Fitting a nanobody to RnpM

The target is the RNase P modulator RnpM from Adlercreutzia, or possibly one domain of it.

Target sequence: MPIQTNKRQRTCISCGATREKGGLFRIVRPAEGPVAFDGSGRRSGRGAYVCSGACLAAARKTRKLERALRCKVTDEDYDRVLRELALAEASEQNEE

Starting nanobody: EVQLVESGGGLVQAGGSLRLSCVASGITLSDNTLAWYRQPPGNERDWVATIVESLTLYADSVKGRFTVSRDNAKNTLYLQMNSLEPEDTATYYCWDNNAKIWGQGTLVTVSS

Computed backbone of the complex, before any changes:
């Protein structure tokens, strides 16, 4: 096996694209409380990654977030996380 | 050759309405995160609204007055602007967050 030079890569649960962790948005299942968007990328708990709000929306249709996090994800959870992610996307564009 | 082309801007009196369109070519807008931004004269570009799937989000300054929507059959993003104020004067840009492309912009001028 050749030497792996980048072990920090993650895969989008929706489209399968592989990026450095900072190139994807993290959604976390914390030990307590509901599924949440993890803006820092450092929150404890099982994580899942998506490229964008569009990828999260597509994952909703196929229940991929539930599979990745191994928990129920309610419609309210999806709406909240999508809103937070979309706001983060908007803020990143403004910071240019 | 991917592009977004905005239209519908112009001069309007305060209290009036305009509908902006952003037509995409070379990409499909469905399933993408799309947004409107505006750049007031001499100022930085500010976020206005975002649409992803059926979720719409708005800057506080435009809530209740602006509505973002999308027509996937026409590959077009819309911004309906009502109750326009002079502070809404800006060049409006559409943005496709997945493709990382801007439109050319359309100028909206709101006179008092």
């Amino acid at each position: 096996m050749p030497i792996q030079t980048n072990k920090r890569q993650r895969t989008c649960i929706s489209c399968g694209a592989t990026r450095e962790k900072g190139g994807l948005f993290r959604i976390v299942r914390p030990a307590e409380g509901p599924v949440a968007f993890d803006g820092s990328g450092r929150r404890s708990g099982r994580g899942a990654y998506v490229c964008s709000g569009a990828c999260l929306a597509a994952a909703r249709k196929t229940r991929k977030l539930e599979r990745a996090l191994r928990c129920k994800v309610t419609d309210e959870d999806y709406d909240r996380v999508l809103r937070e992610l979309a706001l983060a996307e908007a803020s990143e564009q403004n910071e240019e | 050759e991917v592009q977004l082309v905005e239209s519908g801007g112009g001069l309007v009196q305060a209290g009036g309405s305009l509908r902006l369109s952003c037509v995409a070519s070379g990409i499909t807008l469905s399933d993408n995160t799309l947004a409107w931004y505006r750049q007031p004269p001499g100022n930085e570009r500010d976020w206005v609204a975002t649409i992803v799937e059926s979720l719409t989000l708005y800057a506080d300054s435009v809530k209740g007055r602006f509505t973002v929507s999308r027509d996937n059959a026409k590959n077009t993003l819309y911004l309906q602007m009502n109750s326009l104020e002079p502070e809404d004067t800006a060049t409006y840009y559409c943005w496709d967050n997945n493709a990382k492309i801007w439109g050319q912009g359309t100028l909206v001028t709101v006179s008092s």

The site is mostly helical, combining a patch from Ser52 to Ala57 with a longer surface from Tyr78 to Glu96. Numbering is sequential along each chain and follows no antibody scheme. Every gain, loss or lack of change described here, like every structure, is a computational estimate.

Each candidate is made from and compared with the incumbent, the best design so far. Mutated residues belong to the binder, and their contact partners to the target.

Problem: CDR2's Val52 rests on Gly53 and Leu82, and its Leu55 on Leu82 and Arg83. What follows from mutating valine 52 to leucine and leucine 55 to alanine?

Solution: The candidate is predicted to bind far more weakly, and no reliable pose emerges. Crowding at 52 or lost packing at 55 could be responsible.

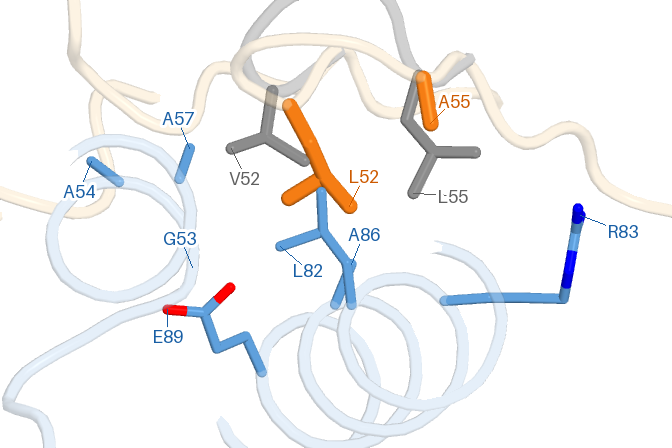
Leucine 52 and alanine 55 are overlaid on the earlier pose near Gly53, Leu82 and Arg83, with old side chains gray, new ones orange and target residues blue. Each close-up shows one of several predicted models, with close polar atoms joined by dashes; some don't hold up in repeat predictions, and the text doesn't count them.

Problem: Leu57 in CDR2 covers Arg83, Ala86 and Leu87, while Asn97 in CDR3 hydrogen-bonds to Glu89. What about leucine 57 to tryptophan with asparagine 97 to proline?

Solution: The pair is predicted to destabilize the complex severely, leaving its geometry uncertain. Tryptophan may be too bulky, or proline may sacrifice the hydrogen bond.

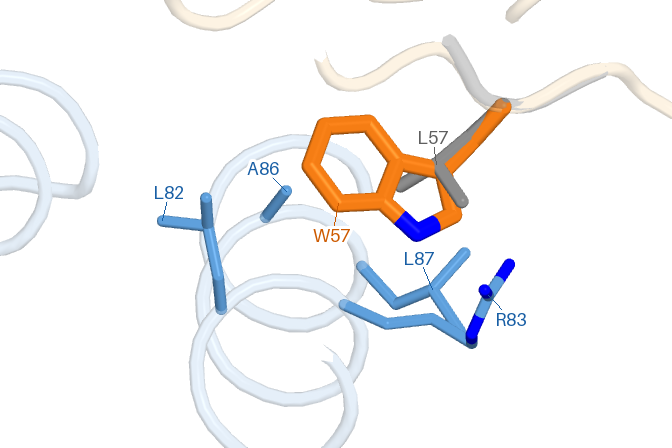
Tryptophan 57 is overlaid on the earlier pose beside Arg83, Ala86 and Leu87.

Problem: Asp31 in CDR1 forms a salt bridge with Lys61, and Leu57 lies along the helix bearing Leu87. How does aspartate 31 to lysine with leucine 57 to methionine fare?

Solution: A much weaker binder is expected, with no dependable placement. Charge repulsion and looser packing are both plausible causes.

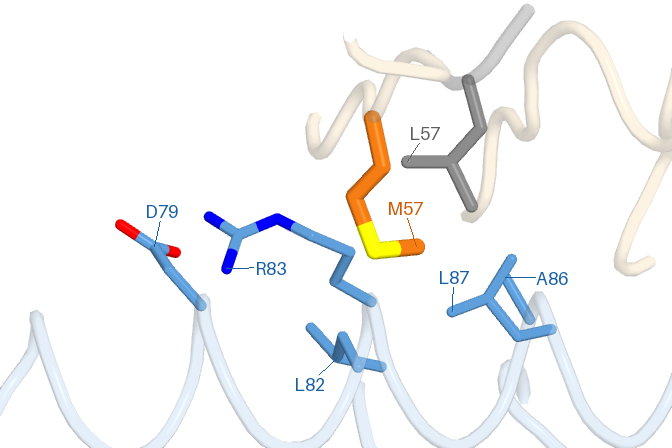
Methionine 57 appears with Arg83, Ala86 and Leu87.

Problem: In CDR3, Trp95 leans on Gln93, while Asp96 has no consistent partner. What do tryptophan 95 to phenylalanine and aspartate 96 to glycine do?

Solution: They are predicted to stabilize the complex, and this candidate becomes the incumbent. Phe95 still meets Gln93. New hydrogen bonds run from binder to target: Arg45 to Gln93's backbone, Trp47's backbone to Asn94, and Asn98 to Ser52. Less bulk or a freer loop may allow closer seating, but neither mutation can be credited alone.

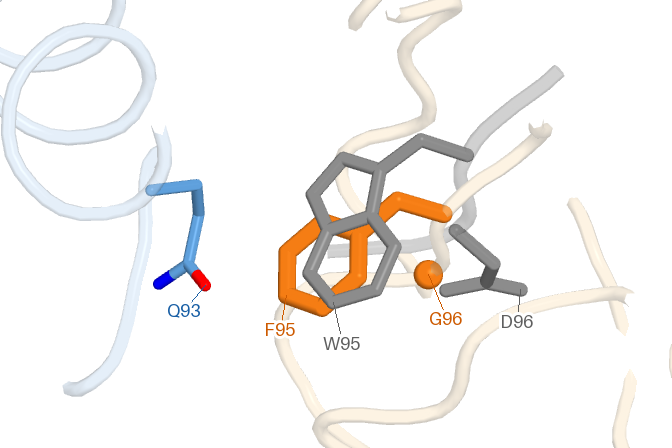
Phenylalanine 95 and glycine 96 appear with Gln93.

Problem: Glu53 in CDR2 touches Ala57 and pairs with the charge of Lys61. What happens on mutating glutamate 53 to leucine?

Solution: Binding is predicted to be far weaker, and the pose is unresolved. Leucine cannot form the salt bridge, suggesting that this position needs polar chemistry.

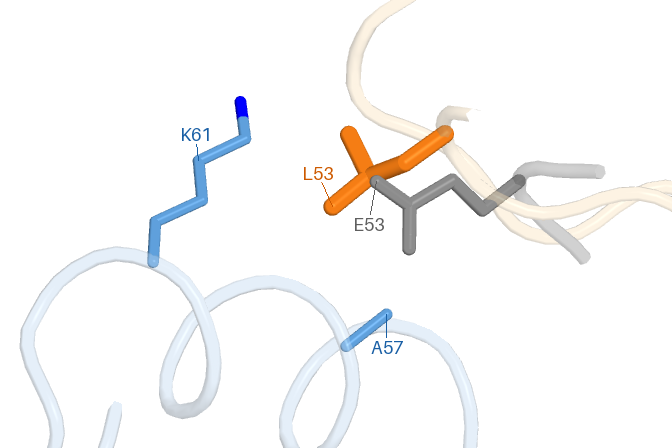
Leucine 53 appears with Ala57 and Lys61.

Problem: Asp31 now only grazes Ala54, while Leu55 contacts Leu82 and Arg83. What about aspartate 31 to serine with leucine 55 to tyrosine?

Solution: This is expected to be a much weaker binder, without a trustworthy pose. Either the lost charge or the large ring could be the cause.

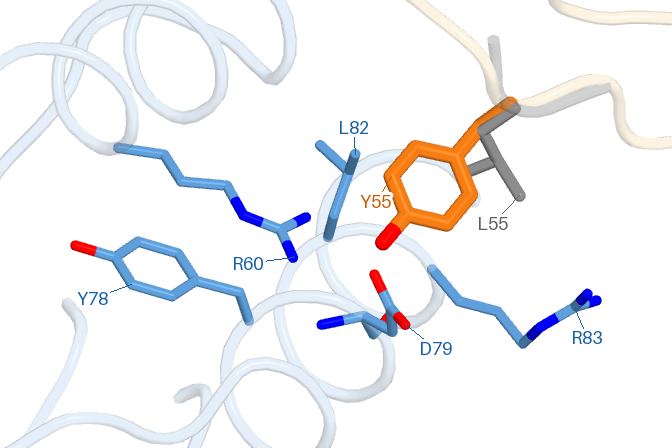
Tyrosine 55 is overlaid on the earlier pose near Tyr78, Leu82 and Arg83.

Problem: Thr50 in CDR2 brushes Ala86 and Ala90. How does threonine 50 to valine fare?

Solution: The mutation is predicted to destabilize the complex greatly. Val50 settles against Ala90 and binder Asp46 hydrogen-bonds to Asn94, while binder Leu57 loses Ala86. These contacts do not explain so large a loss.

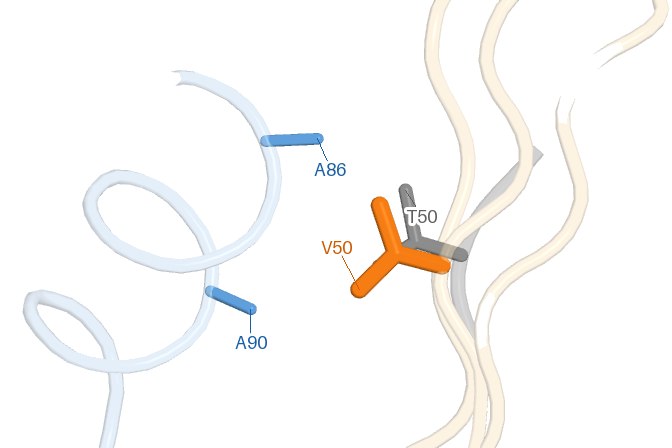
Valine 50 appears with Ala86 and Ala90.

Problem: Leu57 touches Arg83, Ala86 and Leu87. What does leucine 57 to aspartate do?

Solution: The candidate is predicted to bind far more weakly and cannot be placed reliably. Despite the nearby arginine, this patch probably calls for a nonpolar partner.

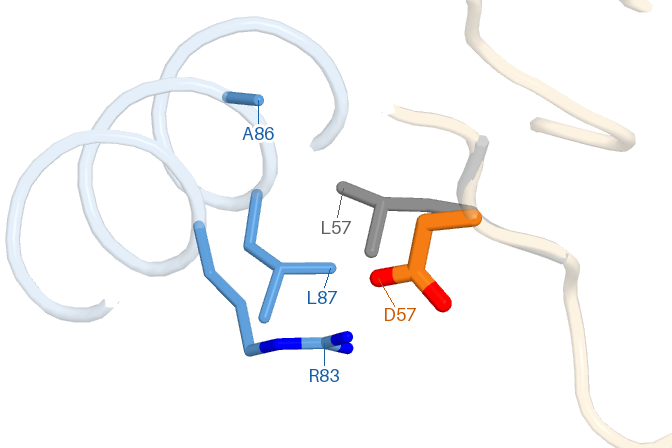
Aspartate 57 is overlaid on the earlier pose beside Arg83, Ala86 and Leu87.

Problem: Against those same residues, what about leucine 57 to tyrosine?

Solution: A far weaker binder is expected, with an uncertain pose. A rigid ring may fit the helix less well than branched leucine.

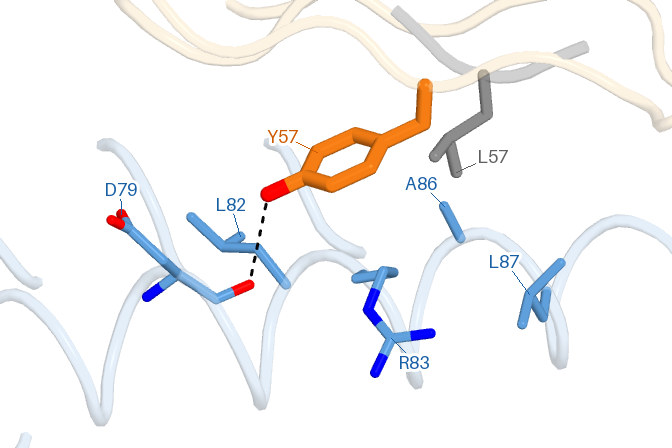
Tyrosine 57 appears with Arg83, Ala86 and Leu87.

Problem: Asp31 makes only glancing contact with Ala54. What follows from aspartate 31 to isoleucine?

Solution: Strong destabilization of the complex is predicted. Ile31 finds no lasting partner, and binder Arg45 loses its hydrogen bond to Gln93's backbone. The local contacts offer no clear explanation.

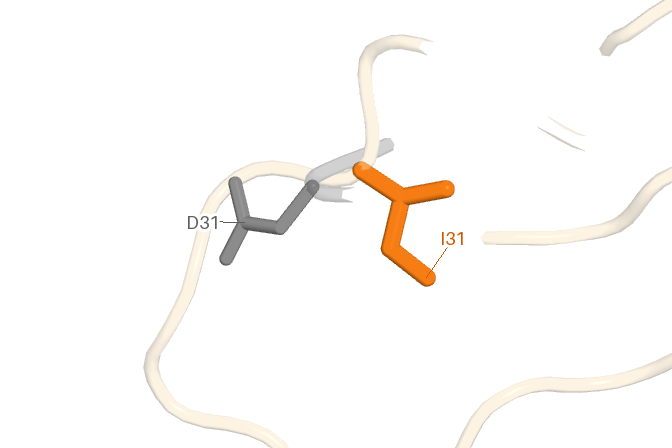
Isoleucine 31 appears with no target residue close enough to draw.

Problem: Val52 nestles against Gly53, Ala54 and Leu82. How does valine 52 to methionine fare?

Solution: It is predicted to bind much more weakly, with no settled pose. The longer side chain may overfill a shallow space.

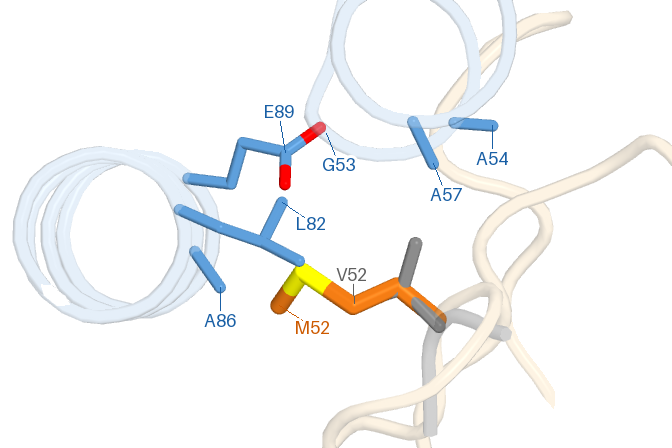
Methionine 52 is overlaid on the earlier pose near Gly53, Ala54 and Leu82.

Problem: Val52 occupies that same spot, and Phe95 touches Gln93. What about valine 52 to isoleucine with phenylalanine 95 to tryptophan?

Solution: Together they are predicted to destabilize the complex sharply, and its arrangement is unclear. Added bulk at either position could be responsible.

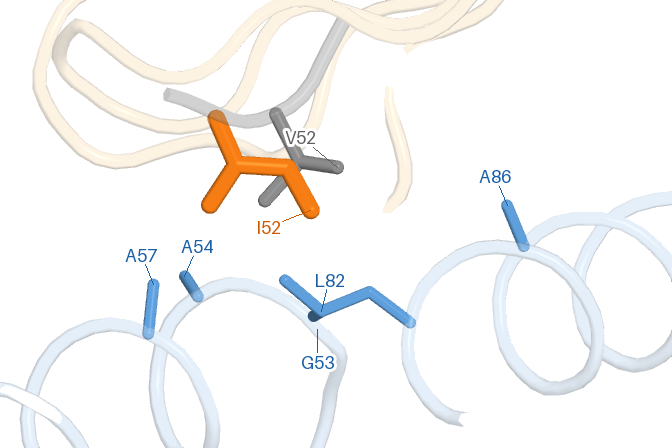
Isoleucine 52 appears with Gly53, Ala54 and Leu82.

Problem: Glu53 meets Ala57 and forms a salt bridge with Lys61. What does glutamate 53 to aspartate do?

Solution: The candidate is predicted to bind more tightly and becomes the incumbent. Asp53 keeps both contacts and adds a hydrogen bond to Tyr78, so the shorter chain probably positions its carboxylate better.

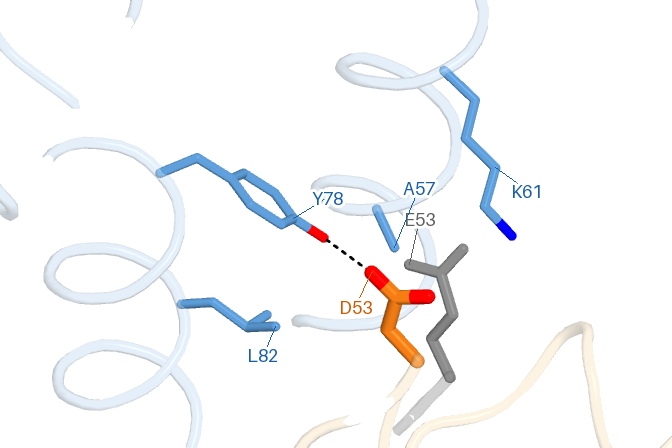
Aspartate 53 appears with Ala57, Lys61 and Tyr78.

Problem: Leu55 lies against Leu82 and Arg83. What follows from leucine 55 to arginine?

Solution: A much weaker binder is expected. Arg55 forms a salt bridge with Asp79 but presses against the like-charged Arg60. The pose moves, and binder Thr33 and Tyr37 lose packing against Glu89 and Gln93, respectively. Repulsion and displacement may outweigh the new contacts.

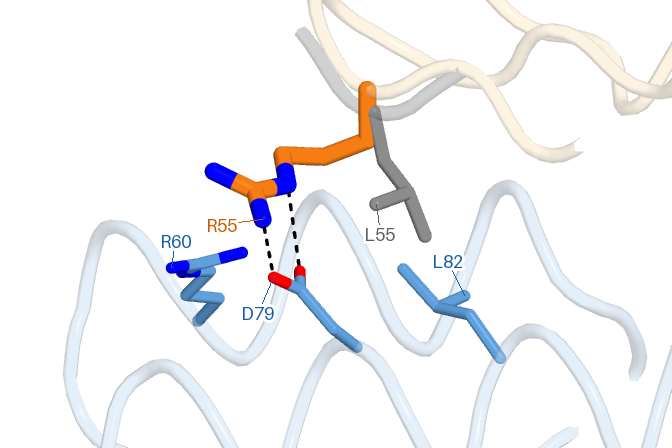
Arginine 55 appears with Arg60, Asp79 and Leu82, the old binder overlaid on the new pose.

Problem: In CDR1, Asn32 skims Ala54, while Thr33 hydrogen-bonds to Glu89 and the backbones of Gly53 and Ala54. What about asparagine 32 to aspartate with threonine 33 to valine?

Solution: The pair is predicted to destabilize the complex greatly. The binder shifts, Asp32 has no regular partner, and Val33 merely rests on Gly53 and Ala54. Losing threonine's hydroxyl is a likely cause, though it is not tested alone.

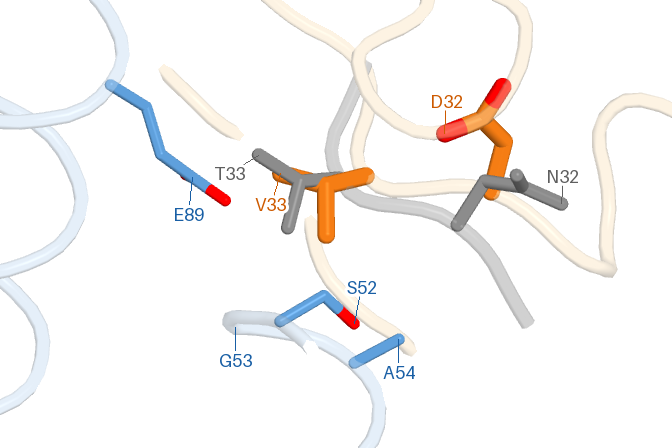
Aspartate 32 and valine 33 appear with Gly53, Ala54 and Glu89.

Problem: Val52 touches Gly53, Ala54 and Leu82. What does valine 52 to threonine do?

Solution: The candidate is predicted to bind far more weakly, with no reliable pose. Threonine is close to valine in size, so its polar hydroxyl probably suits this nonpolar spot poorly.

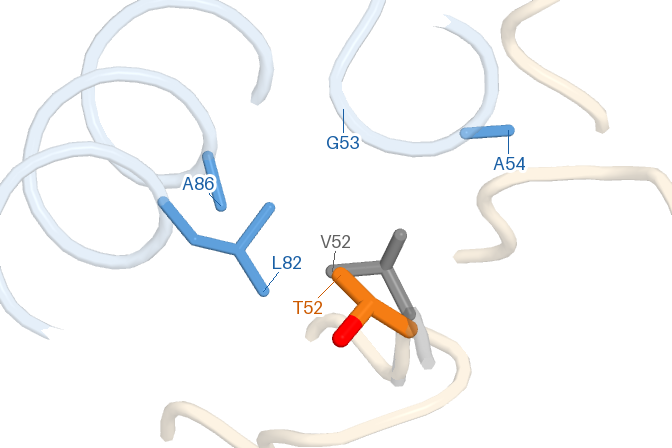
Threonine 52 is overlaid on the earlier pose near Gly53, Ala54 and Leu82.

Problem: Phe95 sits against Gln93. How does phenylalanine 95 to leucine fare?

Solution: This is expected to be a stronger binder, and it becomes the incumbent. Leu95 retains Gln93. The binder's framework residues Tyr37 and Arg45 gain packing and hydrogen bonds, respectively, with target Asn94, while contacts with target Glu95 disappear. The smaller side chain may let the framework seat better.

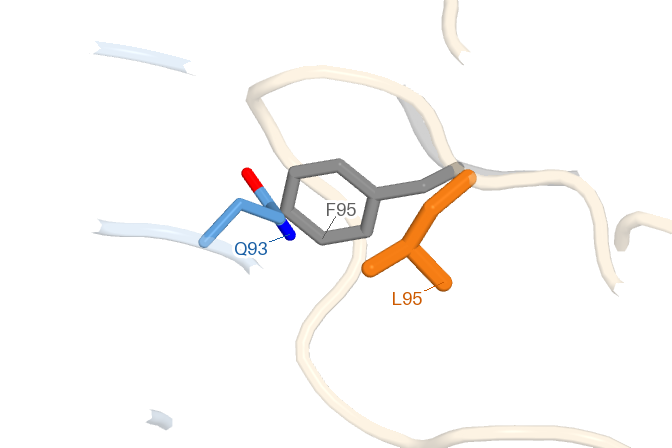
Leucine 95 appears with Gln93.

Problem: Val52 still contacts Gly53, Ala54 and Leu82. What about valine 52 to glycine?

Solution: Severe destabilization is predicted, and the pose is uncertain. Removing the side chain probably leaves a gap.

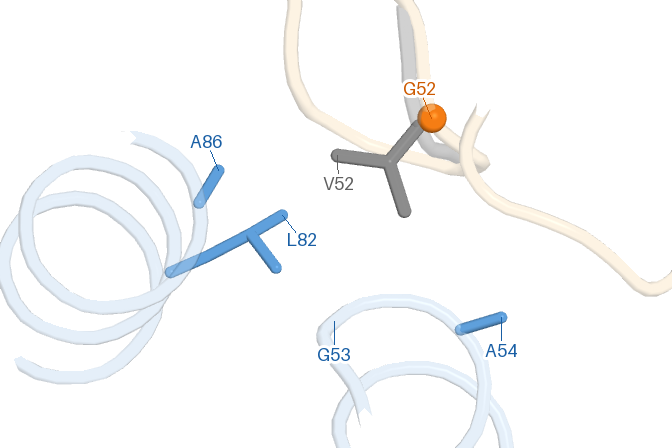
Glycine 52 is overlaid on the earlier pose near Gly53, Ala54 and Leu82.

The best design carries glutamate 53 to aspartate, tryptophan 95 to leucine and aspartate 96 to glycine, and is predicted to bind far more tightly than the start.

Final sequence: EVQLVESGGGLVQAGGSLRLSCVASGITLSDNTLAWYRQPPGNERDWVATIVDSLTLYADSVKGRFTVSRDNAKNTLYLQMNSLEPEDTATYYCLGNNAKIWGQGTLVTVSS

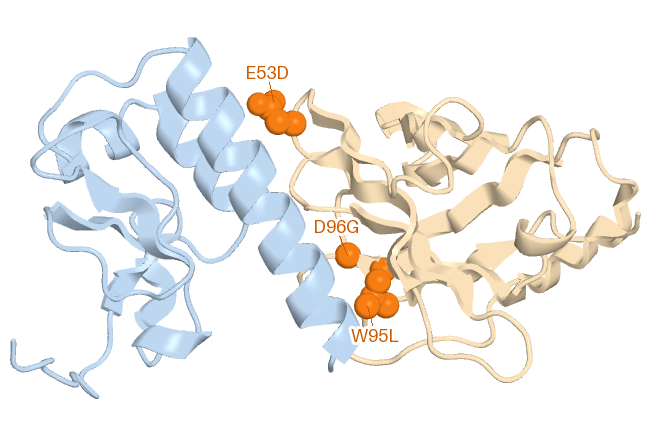
The final complex shows the target in pale blue, the binder in pale orange and the mutated side chains as orange spheres.

The predictions favor a closely fitted CDR2: valine at 52 against target Gly53, Ala54 and Leu82, leucines at 55 and 57 along the helix from Leu82 to Leu87, and aspartate at 53 reaching Tyr78. They also favor keeping binder Thr33 with its hydrogen bonds, and placing compact Leu95 and Gly96 beside target Gln93. Framework Tyr37, Arg45 and Trp47 complete the interface along target Leu87, Ala90 and Asn94.

The predictions disfavor larger, smaller or polar replacements at binder position 52, leucine at 53, arginine at 55, and aspartate or tyrosine at 57. Even the binder's lightly engaged Asp31 and Thr50 fare much worse with the nonpolar replacements tried, so sparse contact does not make a position free to change.